Researcher: The target is a methyltransferase domain-containing protein from Thermococci: MYELYTLLAEYYDTIYRRRIERVKAEIDFVEEIFKEDAKREVRRVLDLACGTGIPTLELAERGYEVVGLDLHEEMLRVARRKAKERNLKIEFLQGDVLEIAFKNEFDAVTMFFSTIMYFDEEDLRKLFSKVAEALKPGGVFITDFPCWFYGGRDGPVVWNEQKGEEKLVIMDWREVEPAVQKLRFKRLVQILRPNGEVKAFLVDDELNIYTPREVRLLAEKYFEKVKIYGNLKRELSPNDMRYWIVGIAKSF

The starting design is a 63-residue minibinder: MELTEEEVIFVAKAKVGAYLKDPNEDTKSYVKAAKVVYEEKMGIKFKDDEEFVEYIKKKYGVN

This is the structural model for those sequences.
């Protein structure tokens, strides 16, 4: 967990180049949710676990007033630099999402890129409570996570990316244990330099697997209404591989 | 960073396999990356990338 967000922070956007290419479509969908599901106009957004700011910066580009919060200062350093380069005024805060203390302040709260998987059930209850408190009446919470209903080894997937003169060779694989709702994620990142030097970093994370129904049942205790969508559309189809949970705050 | 012997073998098989399936400059980089980790963990030195590829191919049956 820590190496990707600390030692590899400067390589994060390079590793996730393909995800960056999709961010506009993801935020188009998020704006559809703001329009169709929120019970108030969305202008001020809190982006939790914002990392290097991939969706954060896109939201700001579209005119939202965005606050980004992340635990890792190394990630925020990258996010702040990118915001400066694009002349975007974004507030970035270092902090733990489980310890936020905002009250009645945001029209929307977002938490992107499977971040929910880092939290067990107890932490999710705390998170949803904190998010509900942070939202203005009729505001919306949005989070997304993947489908992992089948067990065994997923991958390997091997690819490369280029950062300046450095070539990154990246290999992902996962061991999926659905009965105990755990996933072991492994990522080997090797950085090849022109002089022949190779540095290697191993990401080795244990993550939590959730069904969309479980997340809805947990979130319903904190939000007036909870919706489940799949694959960037405001419906859930039987073979969708990515779920979106939308929590709508009480109107009064 | 500490990969197990099993993981190093898995990495070598996957990366060499990708190269054998579609040899190009990208998959050549996979071979280079895999060789470094394999040599370090297994204590074996190879003359060049092609010797490493042939070794992995023969030893583990990679196609």

How does it sit?

Modeller: Two helices lie across the target's strands. In helix 1, F10, V11, A14 and K15 surround target M171, K15 hydrogen-bonds to target Q190, and E7 forms a salt bridge with target K186. In helix 2, D26 and S29 hydrogen-bond to target N160, while Y30 and A33 cover target V169. The binder's loop residue L3 rests on target L188 and L202. These structures and all binding effects are computed rather than measured, and may be mistaken.

Researcher: What do E2D, F10Q and S29N do to the binder?

Modeller: They are predicted to be very harmful, leaving no reliable pose. Glutamine may poorly replace the ring lying against target P156, M171 and W173, but its effect isn't isolated.

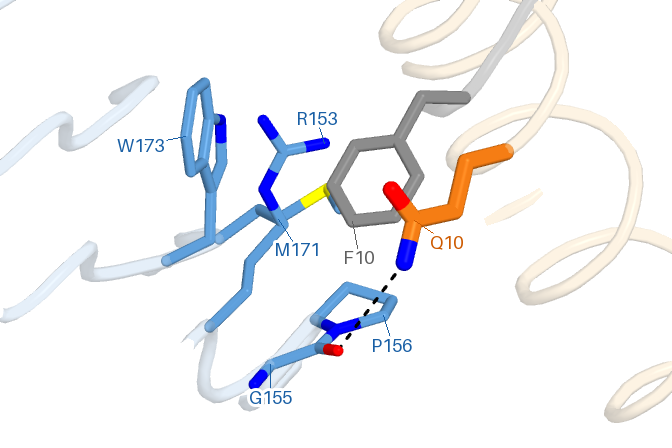
F10Q near target P156, M171 and W173, with the old side chain gray, the new one orange and target residues blue. Throughout, dashed lines are the polar contacts of just the one model drawn; the text goes by what most predictions agree on, which may be fewer bonds.

Researcher: And E2K, V11I and D26L?

Modeller: The calculation strongly disfavors them and cannot place the binder confidently. Leucine cannot make D26's hydrogen bond to target N160, which is one possible cause.

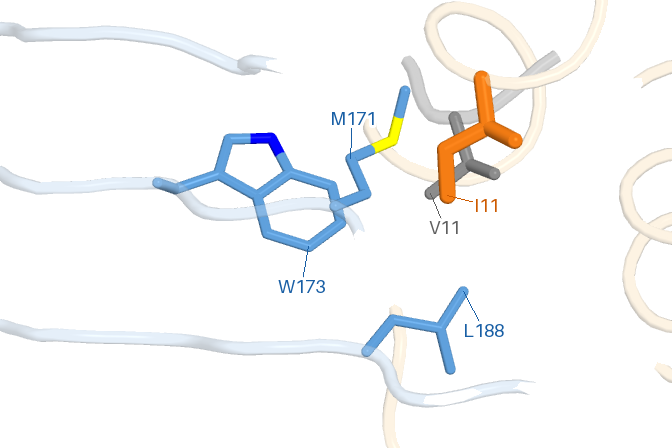
V11I beside target M171, W173 and L188.

Researcher: What about V11R alone?

Modeller: It scores far below the start, without a dependable pose. Valine touches target M171 and L188, a nonpolar patch that probably cannot accommodate a long, charged arginine.

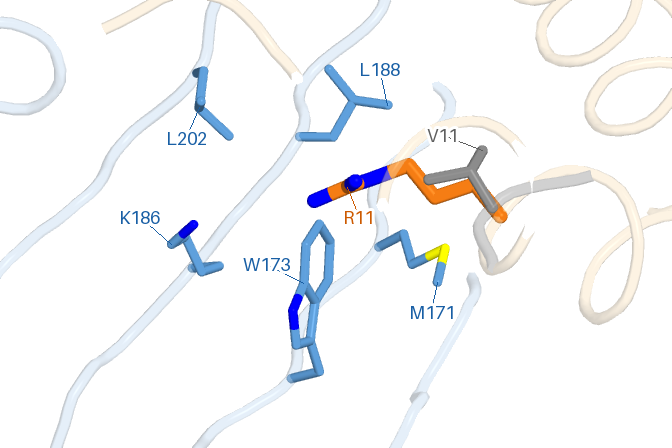
V11R laid onto the earlier design's pose, near target M171, K186 and L188.

Researcher: And V11A?

Modeller: That is predicted to be harmless. Alanine keeps target M171 but loses L188, suggesting that contact is dispensable. The start remains the running best.

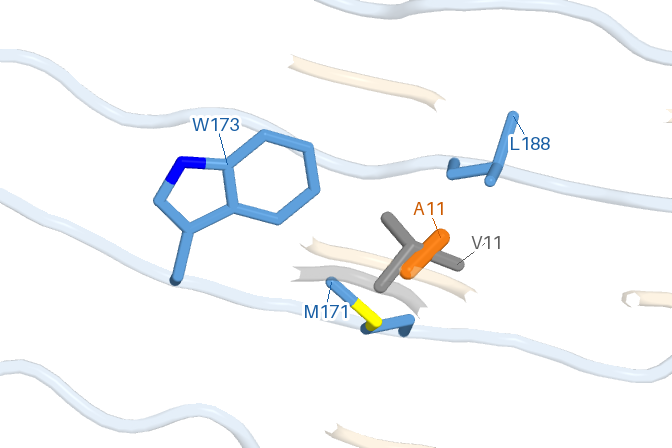
V11A with target M171, W173 and L188.

Researcher: How do E25D, S29Y and A33L fare?

Modeller: They are predicted to be severely damaging, and the pose becomes uncertain. Binder E25 has no stable contact, so I suspect the larger side chains at 29 and 33, facing target N160 and V169 respectively.

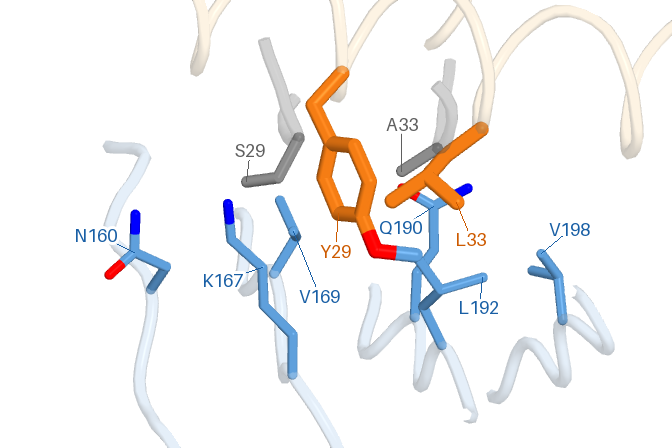
A33L and S29Y near target N160, V169 and Q190.

Researcher: What does K15Q do?

Modeller: It is predicted to be helpful and becomes the running best. Glutamine keeps the contact with target V158 and the hydrogen bond to Q190, while leaving M171. A neutral polar group may suit this partly nonpolar site better, though the contacts alone don't explain the gain.

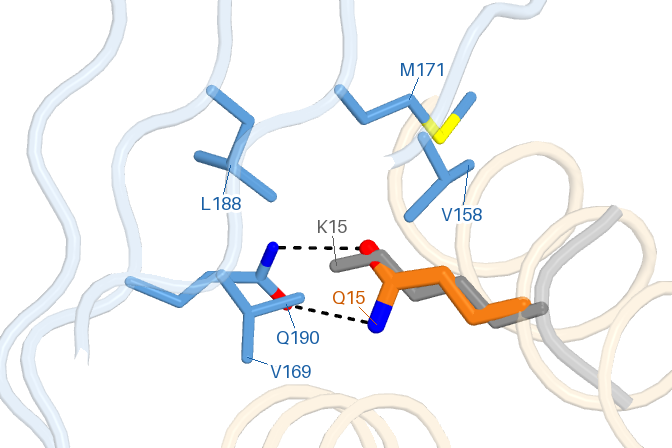
K15Q among target V158, M171 and Q190.

Researcher: With Q15 carried forward, what about S29L?

Modeller: It scores level with the running best and isn't kept. Leucine trades serine's hydrogen bond to target N160 for contact with target K167. Binder Y30 picks up a bond to N160, perhaps compensating.

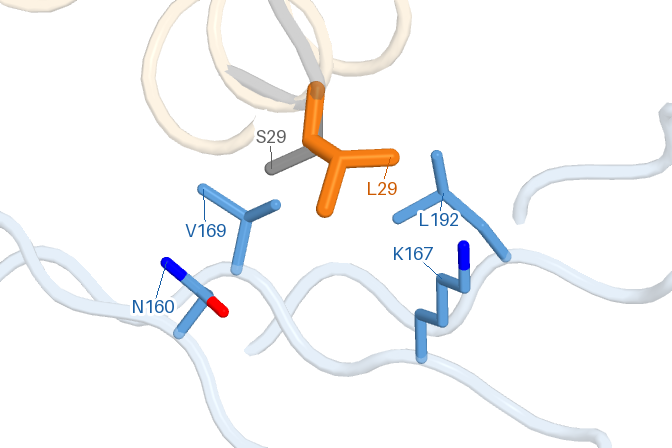
S29L beside target N160 and K167.

Researcher: And L3K, in the loop?

Modeller: The calculation disfavors it. Lysine still reaches target L188 and L202, but its charge probably suits those leucines poorly. Elsewhere, binder S29 loses its hydrogen bond.

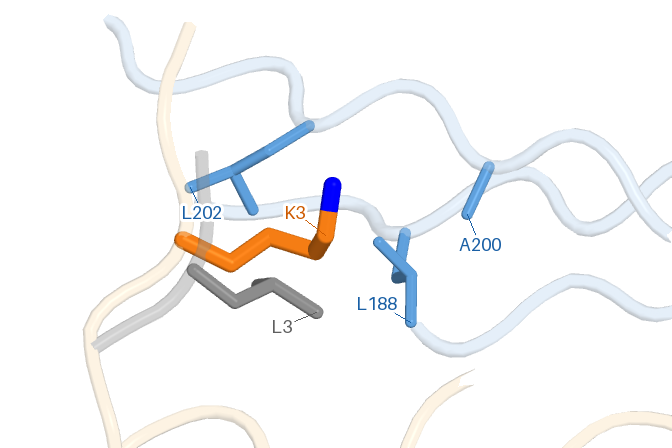
L3K near target L188, A200 and L202.

Researcher: What comes of Q15I, Y30M and K32L?

Modeller: This variant scores far below the running best. Isoleucine touches target M171 but cannot hydrogen-bond to Q190. Methionine keeps tyrosine's packing partners but loses its bond to the backbone of target V158, and leucine only grazes target L192, where lysine rested. The lost hydrogen bonds plausibly contribute.

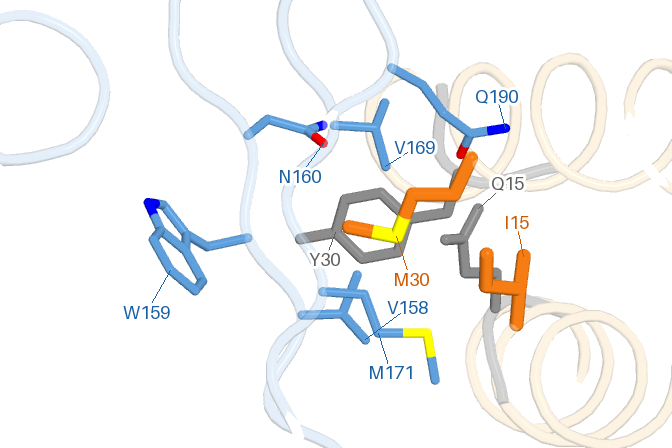
Y30M and Q15I with target V158, N160, M171 and Q190.

Researcher: And L3F, Y30G and A33L?

Modeller: They are predicted to be very damaging, with no trustworthy pose. Glycine removes the ring covering target V158, W159, N160 and V169 and tends to loosen helices, though the other substitutions may also hurt.

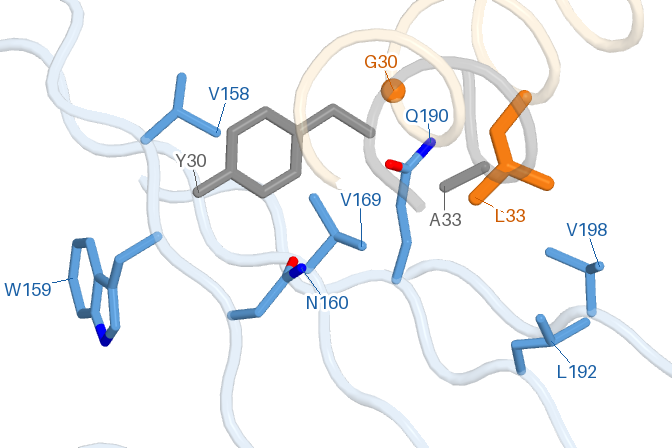
A33L and Y30G near target V158, W159, V169 and Q190.

Researcher: How about L3F, A33I and V37P?

Modeller: The calculation heavily disfavors them and finds no convincing placement. Binder V37 only brushes the target, but proline there could distort helix 2. The substitutions' separate effects are unknown.

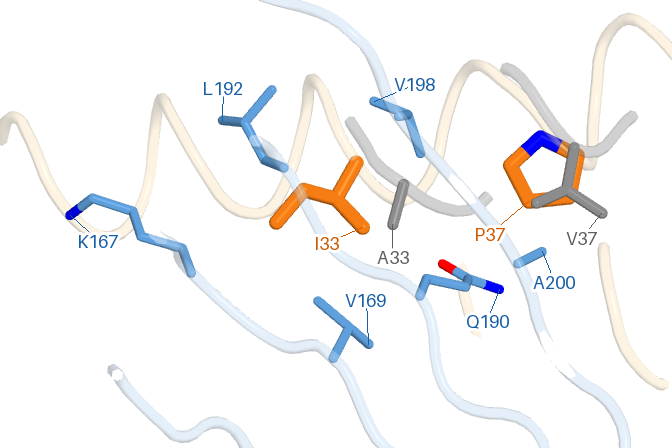
A33I and V37P near target V169, Q190, V198 and A200.

Researcher: What does S29A do?

Modeller: It is predicted to be tolerated, with no clear gain, so serine stays. Like leucine, alanine contacts target K167 and gives up the bond to target N160, which again looks optional.

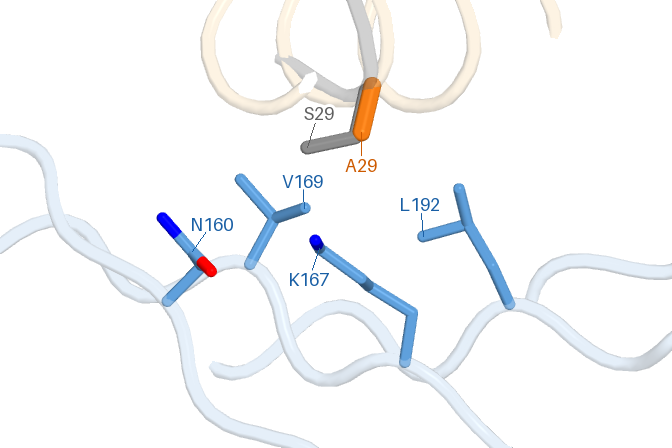
S29A beside target N160 and K167.

Researcher: And Q15Y, A33F and V36G?

Modeller: They score far below the running best, and the pose is unresolved. Two new aromatic rings may crowd the area around target Q190, while glycine removes the side chain touching target V198.

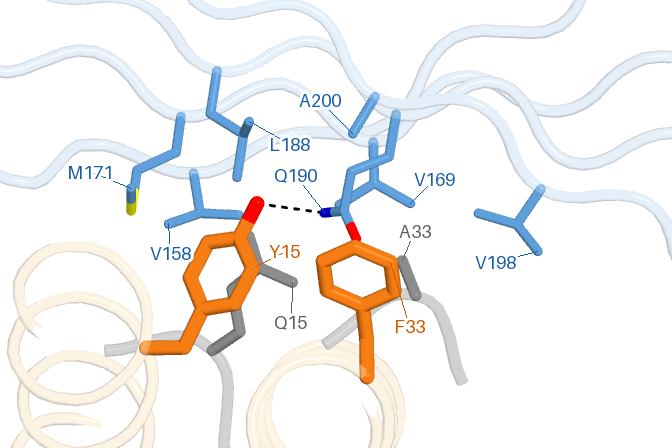
Q15Y and A33F with target V158, V169, Q190 and V198.

Researcher: What about A33K by itself?

Modeller: It is predicted to be very harmful, with no reliable pose. Alanine sits against target V169, Q190 and L192, where lysine's length, charge or both probably don't fit.

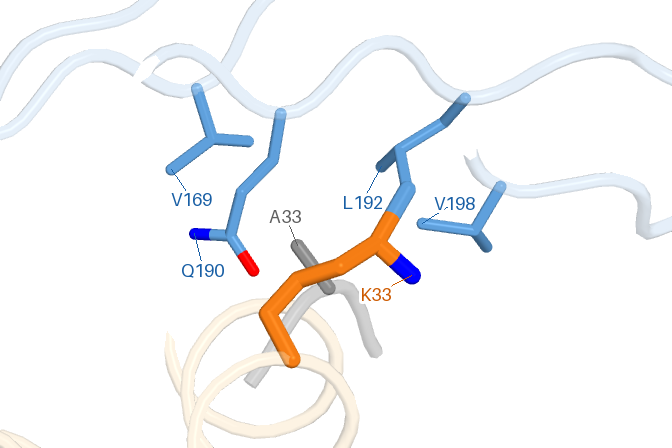
A33K among target V169, Q190, L192 and V198.

Researcher: How do F10L, V11A and A33V fare?

Modeller: They are predicted to be advantageous, and all three join the running best. Leucine retains target P156, M171 and W173, alanine keeps only M171, and valine adds target V198 to its position's contacts. Binder D26 and S29 lose their bonds to target N160, while binder Y30 gains one and D26 pairs with target K167. Valine may fill spare room, but no single substitution can be credited.

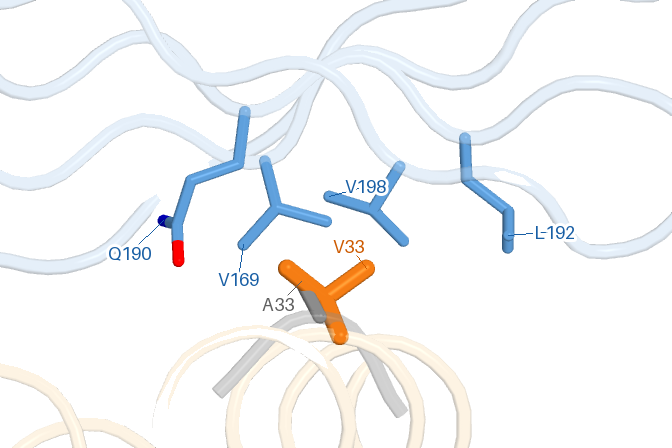
A33V among target V169, Q190, L192 and V198.

Researcher: From there, what does Q15A do?

Modeller: The calculation strongly disfavors it. Alanine loses target V158 and the hydrogen bond to Q190, and scarcely reaches M171. Lysine and glutamine both make that bond, so length and a polar tip seem important.

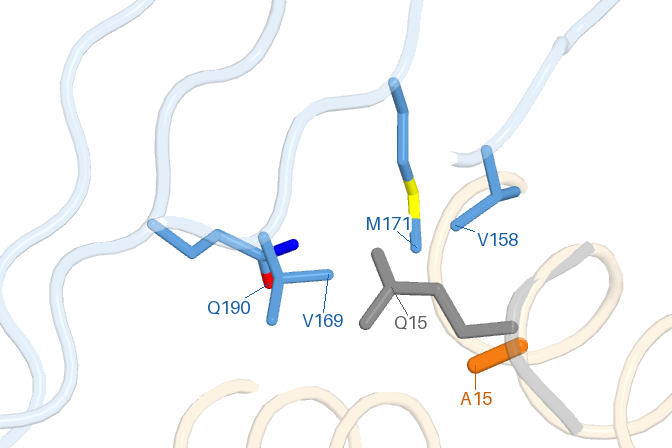
Q15A near target V158, M171 and Q190.

Researcher: And L3P?

Modeller: It is predicted to be harmless, but isn't adopted. Proline keeps target L188 and exchanges L202 for A200. Binder M1 gains a backbone hydrogen bond with target L202, possibly offsetting the loss.

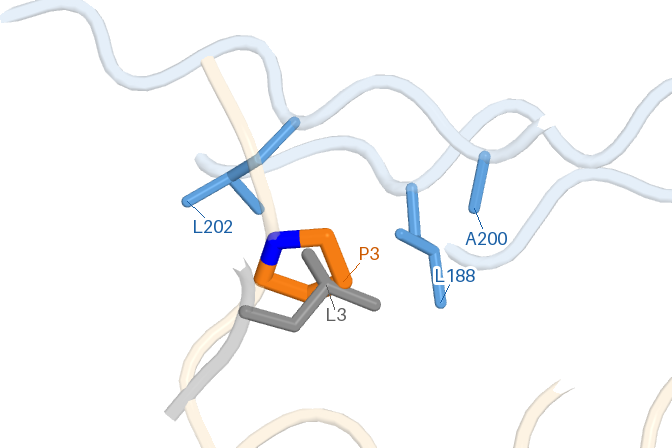
L3P beside target L188, A200 and L202.

Researcher: What about L10Y, D26L and V33M?

Modeller: That variant scores far below the running best, with no credible pose. Leucine cannot form the salt bridge to target K167, and tyrosine and methionine may overfill their sites.

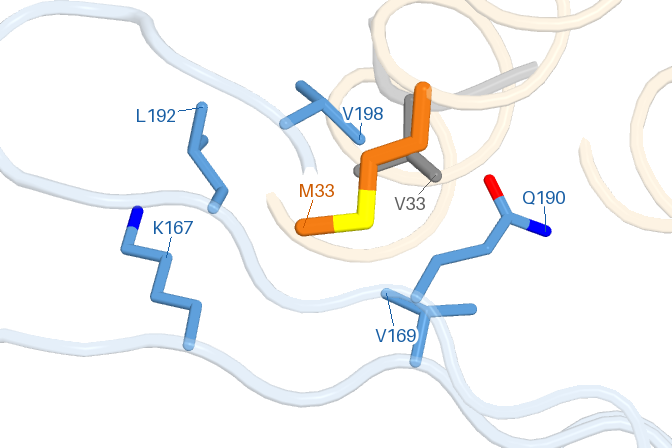
V33M near target V169, Q190, L192 and V198.

Researcher: Which design comes out best overall?

Modeller: The one carrying F10L, V11A, K15Q and A33V, which scores far above the start and has a confidently predicted interface: MELTEEEVILAAKAQVGAYLKDPNEDTKSYVKVAKVVYEEKMGIKFKDDEEFVEYIKKKYGVN

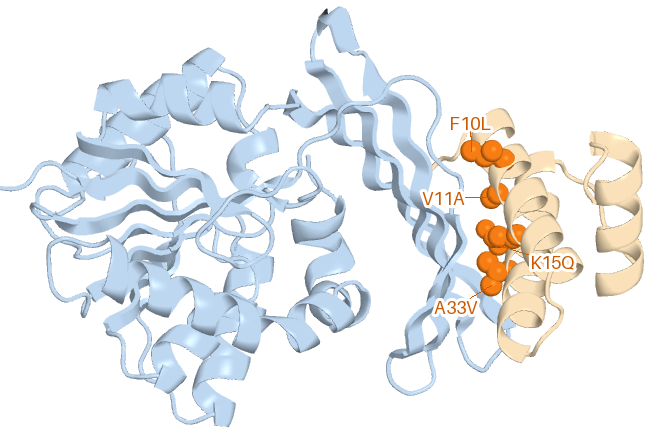
The final complex, with the target pale blue, the binder pale orange and side chains differing from the start as orange spheres.

Researcher: What does this target want from a binder?

Modeller: The predictions favor compact nonpolar side chains against its strands: binder L10 and A11 on target M171, V33 among target V169, L192 and V198, and an uncharged residue at 3 beside target L188. They favor glutamine at 15, bonding to target Q190. Binder Y30 covers a broad patch around target N160, and binder E7 and D26 pair with target K186 and K167, though none of those three is varied alone. Position 29 accepts serine, alanine or leucine.

They disfavor long, positively charged side chains at 3, 11 and 33, and shortening 15 to alanine. Every variant with something larger than valine at 33 scores poorly, as do those putting glycine or proline into helix 2, although apart from A33K that evidence comes from combined substitutions.